# Substitutions in an antibody Fv against a DUF2190 protein

The target is a DUF2190 domain-containing protein from Hyphomicrobiales: MDRLLIKTATAGGSIAHRRFVKFSADGTIVQASAATDLIVGVSDCPNGAVTGERADYILLGIAEIDIGGTVARGAFVTSDANGKAVAAAPASGANAVTAGQMRVSAVGGDIAEIFVHTGMMQGA

The starting Fv follows, numbered sequentially along its heavy (H:) and light (L:) chains, with target residues left unprefixed: VH: EVQLVESGGGLVQPGGSLRLSCAASGFTFSIYFMSWVRQAPGKGPEWVANIDPDGDYKHYVDSVKGRFTISRDNAKNSLYLQMNSLRAEDTAVYYCARLILFGLYFDYWGQGTLVTVSS VL: DIQMTQSPSSLSASVGDRVTVTCRASEFIYLNLNWYQQKPGKAPKVLIYAASYLQSGVPSRFSGSGSGTDFTLTISSLQPEDFATYYCQQYDDLDITFGQGTKLEIK

All structures and binding changes described here are computed predictions, not experimental observations.

1. H:F102, in CDR-H3, lies against the target's F76, T98 and the stretch from H117 to M121. Is the H:F102L mutant predicted to bind more strongly? Yes, and it becomes the baseline. Leucine keeps most of that packing, leaves H117 and forms a backbone-to-backbone hydrogen bond with T118, while L:Y91 gains contact with H117. The smaller hydrophobic side chain may let the loop settle closer.

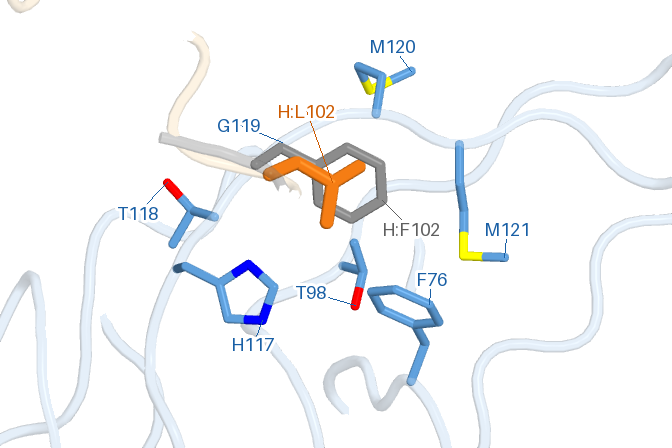
H:F102L beside F76, T98 and H117 to M121, with the old side chain gray, the new one orange and target residues blue. Only one of the repeated predictions is pictured each time, with dashes for its possible hydrogen bonds; the discussion ignores those that don't recur across predictions.

2. L:L31, in CDR-L1, touches G74. Would you call L:L31Q beneficial, detrimental or neutral? Beneficial, by prediction, so it is carried forward. Glutamine still touches G74 and now hydrogen-bonds to its backbone; elsewhere, L:L94 picks up M1. Glycine leaves its backbone accessible, which probably suits an amide better than a hydrocarbon.

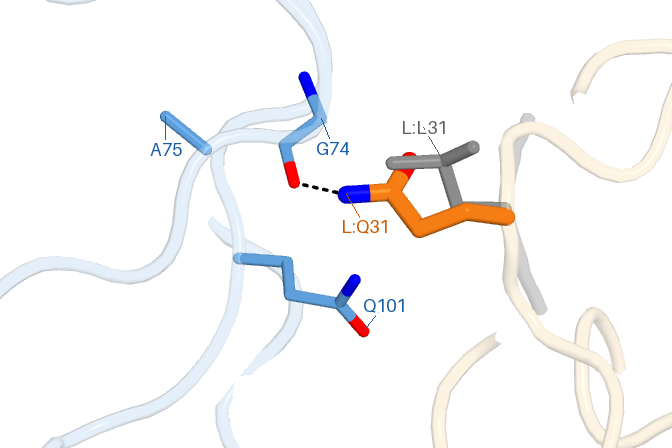
L:L31Q with target residues G74, A75 and Q101.

3. H:F33, in CDR-H1, rests on L5, L59 and L60. Does the H:F33V mutant gain or lose affinity? It loses a great deal of predicted affinity and is dropped. Valine makes no lasting contact, and a new hydrogen bond from H:Y57 to the I6 backbone does not compensate. Valine is hydrophobic too, but seems too short to reach these leucines.

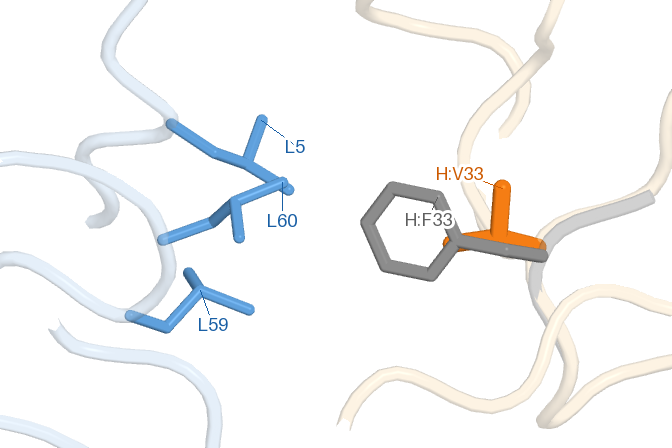
H:F33V with target residues L5, L59 and L60.

4. L:Y91, in CDR-L3, hydrogen-bonds to Q101 and presses against F115 and H117. Is L:Y91L likely to gain or lose affinity? The predicted loss is large, so the baseline stands. The mutant cannot be placed reliably on the target, leaving no contacts to interpret. Perhaps leucine cannot fill the space of a broad, flat ring.

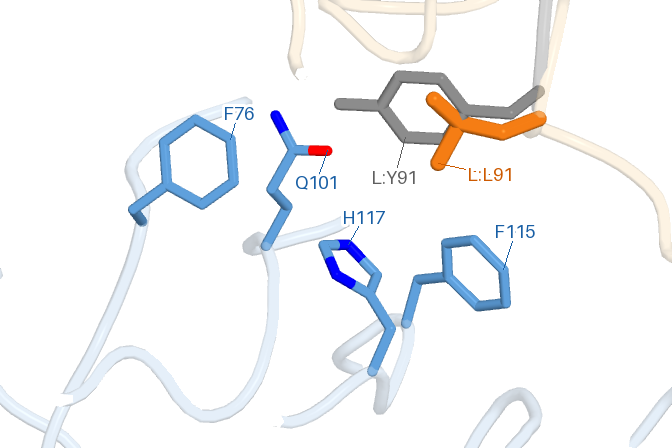
L:Y91L with target residues F76, Q101, F115 and H117.

5. H:Y57, in CDR-H2, leans on L5. True or false: H:Y57F changes binding very little? True, as modelled, and tyrosine stays. Phenylalanine meets L5 as well, suggesting that the hydroxyl contributes little here.

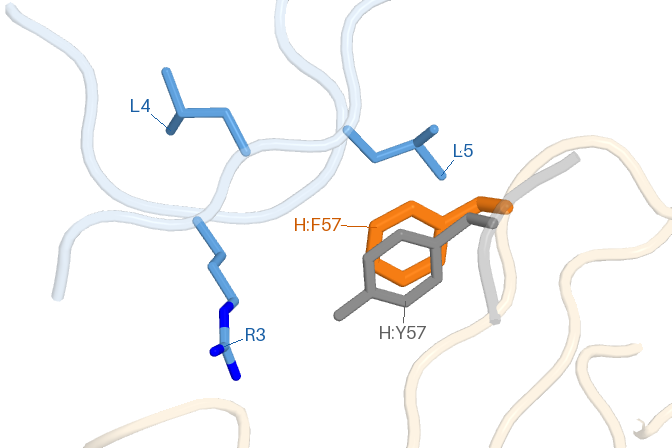
H:Y57F with target residues R3, L4 and L5.

6. Return to L:Y91, with its hydrogen bond to Q101 and its ring against F115 and H117. Is binding diminished in the L:Y91F mutant? No, predicted binding is enhanced, and the substitution joins the baseline. The ring keeps both partners, while the Q101 bond disappears and L:Q31 loses its packing against G74. The contacts alone do not explain the gain. Possibly burying the hydroxyl costs more than its hydrogen bond repays.

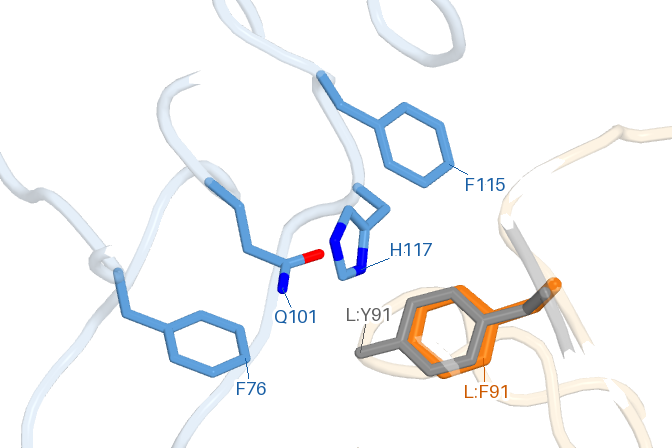
L:Y91F with target residues F76, Q101, F115 and H117.

7. H:L101, in CDR-H3, contacts L60 and hydrogen-bonds through its backbone to H117. Does H:L101F make a stronger binder? No, it is predicted to be far weaker, and leucine stays. Phenylalanine touches L59, L60, H117 and T118, but the backbone bond is gone. Elsewhere, H:F33 loses L59, H:D56 its salt bridge with K7, and L:F28 its contact with R73. The bulky ring may push the partners out of register.

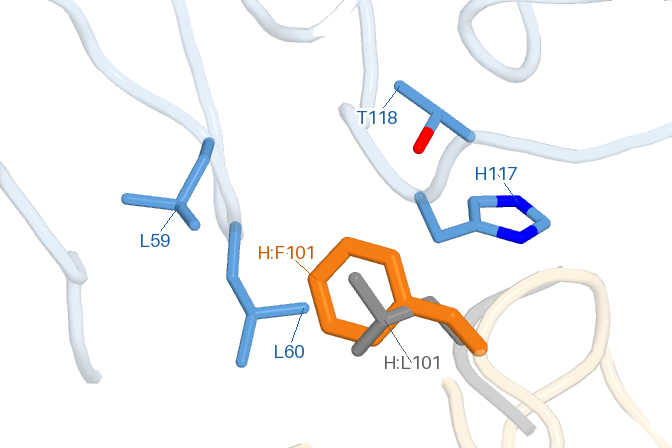
H:L101F with target residues L59, L60, H117 and T118.

8. L:F28, in CDR-L1, lies against R73. Is L:F28E beneficial, detrimental or neutral? Detrimental in the prediction, so it is set aside. Despite its opposite charge, glutamate holds neither R73 nor any other target residue steadily. H:H59 and H:K65 also part from R3. A ring against arginine may be worth more than an exposed charge pair that must compete with water.

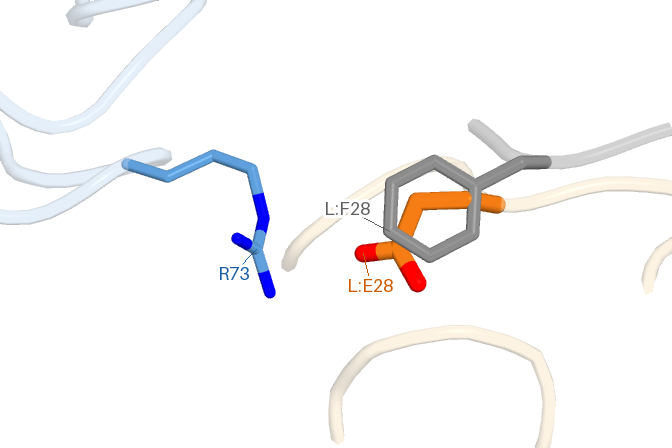
L:F28E with target residue R73.

9. L:F91 sits against F115 and H117. Does the L:F91N mutant gain or lose affinity? Computed affinity falls sharply, and phenylalanine is retained. No dependable bound arrangement emerges, so we can only infer that a small polar amide replaces the ring poorly.

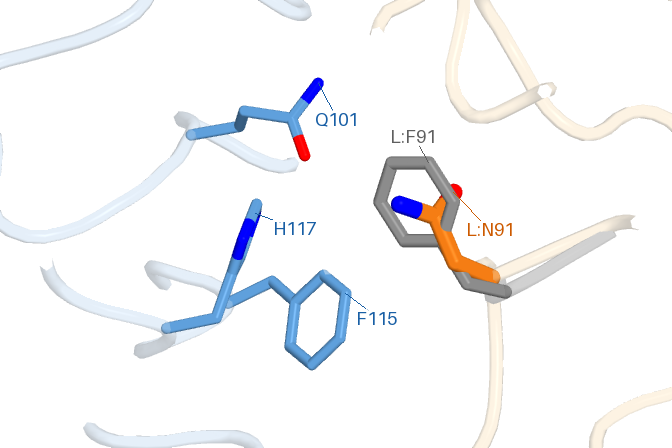
L:F91N laid onto the baseline's pose, with target residues Q101, F115 and H117.

10. Consider H:L101 again, touching L60 and bonded through its backbone to H117. Should we expect H:L101Q to gain or lose affinity? Likely neither: predicted affinity holds, and the baseline is unchanged. Glutamine hydrogen-bonds to T118 and the L59 backbone and lies against H117, while H:F33 shifts from L59 to L60. The new bonds appear to offset the lost contacts, and a flexible chain may fit where a rigid ring does not.

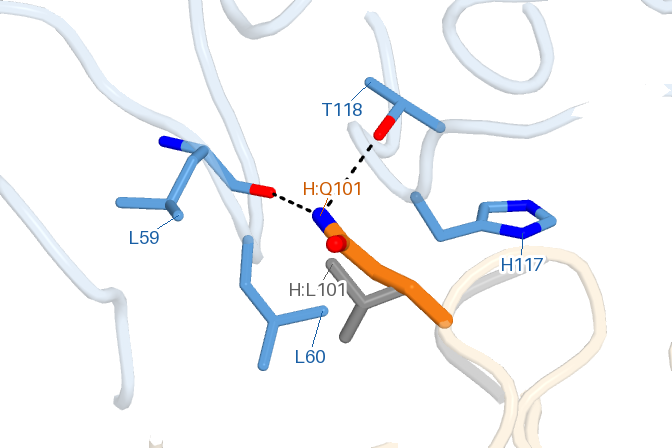
H:L101Q with target residues L59, L60, H117 and T118.

11. H:Y57 still rests on L5. True or false: H:Y57V leaves binding nearly unchanged? False; modelled binding deteriorates, and the mutant is dropped. Valine also touches L5, so the contacts offer no clear explanation. Since phenylalanine is tolerated, the broader surface of a ring may be what matters.

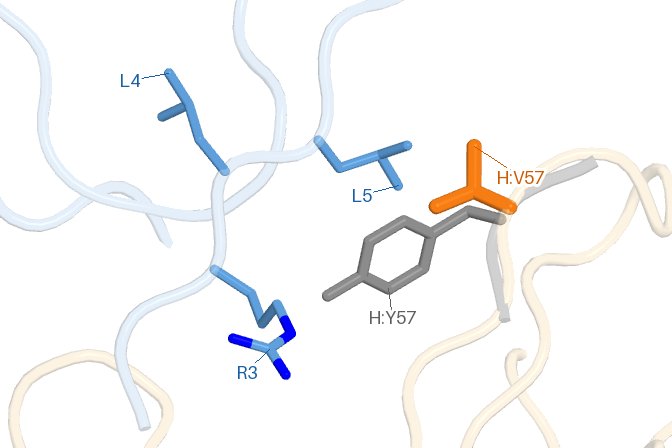
H:Y57V with target residues R3, L4 and L5.

12. H:D56, in CDR-H2, forms a salt bridge with K7. Does H:D56G diminish binding? No, predicted binding is about the same, and the baseline keeps aspartate. Glycine makes no persistent contact, but H:D52 and H:D54 still pair with K7, probably making this bridge dispensable.

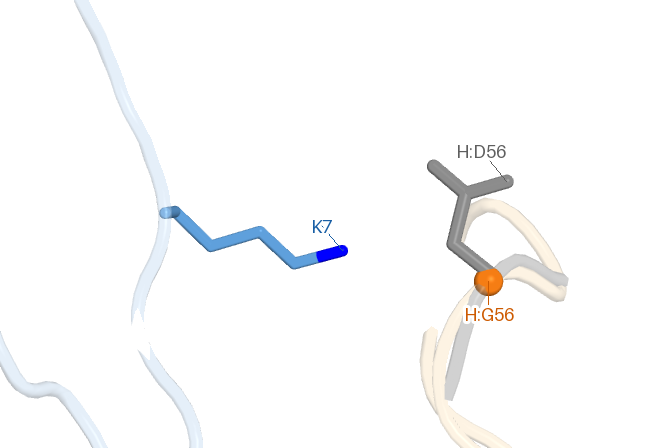
H:D56G with target residue K7.

13. L:Y53, in CDR-L2, covers F76 and M121. Is the L:Y53F mutant a stronger binder? No, it is expected to bind about as well, and it is not adopted. Both contacts persist, so the ring, rather than the hydroxyl, seems to serve this hydrophobic patch.

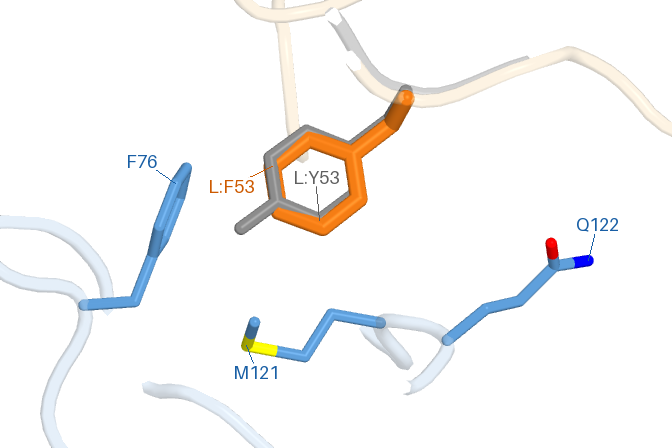
L:Y53F with target residues F76, M121 and Q122.

14. L:N32, in CDR-L1, hydrogen-bonds to Q101. Which word fits L:N32T: beneficial, detrimental or neutral? Detrimental, as computed, so asparagine stays. Threonine only grazes Q101 and F115. L:Y30 also loses its hydrogen bond to the R103 backbone, and H:H59 and H:K65 move away from R3. Threonine's hydroxyl probably lacks the reach and geometry of the amide.

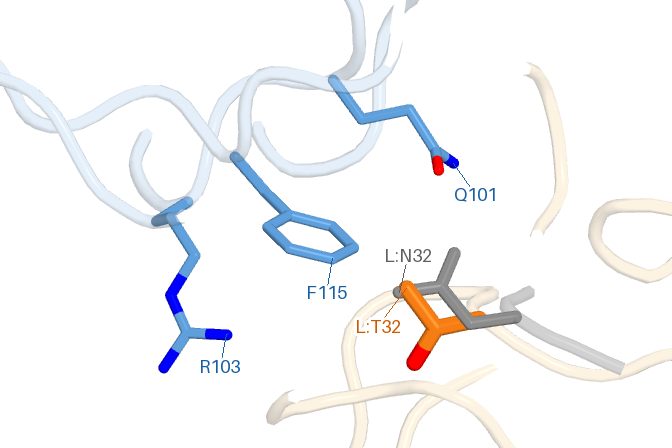
L:N32T with target residues Q101, R103 and F115.

15. L:F91 has its ring against F115 and H117. Does L:F91H gain or lose affinity? It loses heavily in predicted affinity and is not kept. Its placement on the target is too uncertain to assign contacts. Histidine is aromatic but smaller and more polar, which suggests that this site needs a large hydrophobic ring.

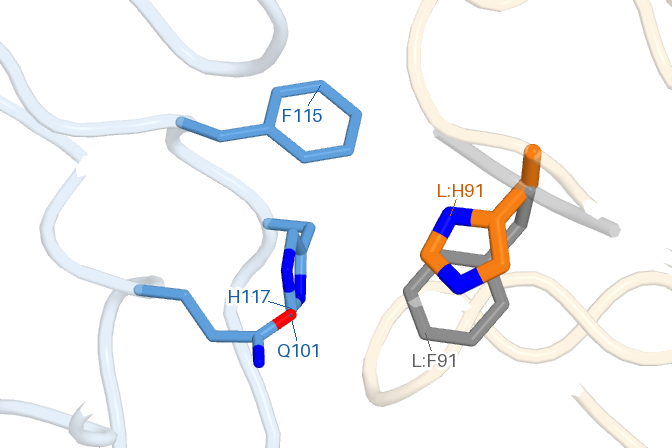
L:F91H with target residues Q101, F115 and H117.

The best design overall carries H:F102L, L:L31Q and L:Y91F, has a confidently modelled interface, and is predicted to bind far better than the start: VH: EVQLVESGGGLVQPGGSLRLSCAASGFTFSIYFMSWVRQAPGKGPEWVANIDPDGDYKHYVDSVKGRFTISRDNAKNSLYLQMNSLRAEDTAVYYCARLILLGLYFDYWGQGTLVTVSS VL: DIQMTQSPSSLSASVGDRVTVTCRASEFIYQNLNWYQQKPGKAPKVLIYAASYLQSGVPSRFSGSGSGTDFTLTISSLQPEDFATYYCQQFDDLDITFGQGTKLEIK

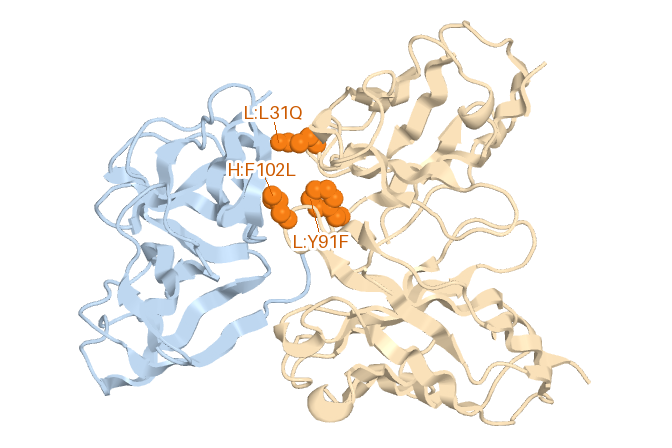
The final complex, with the target pale blue, the binder pale orange and the side chains from H:F102L, L:L31Q and L:Y91F as orange spheres.

What, then, does this target want from a binder? The predictions favor large hydrophobic rings above all at L:91, against F115 and H117, and at H:33, against L5 and L59. They also prefer rings at L:28, beside R73, and H:57, beside L5. Tyrosine and phenylalanine serve about equally at H:57 and L:53, whereas phenylalanine does better at L:91.

In CDR-H3 they favor medium-sized side chains: leucine at H:102, and leucine or glutamine at H:101. In CDR-L1 they favor amides, with L:Q31 reaching the G74 backbone and L:N32 reaching Q101. The CDR-H2 aspartates pair with K7, though H:D56 appears expendable.

The predictions argue against smaller or polar replacements for L:F91, valine at H:33 or H:57, a bulky ring at H:101, glutamate at L:28 and threonine at L:32.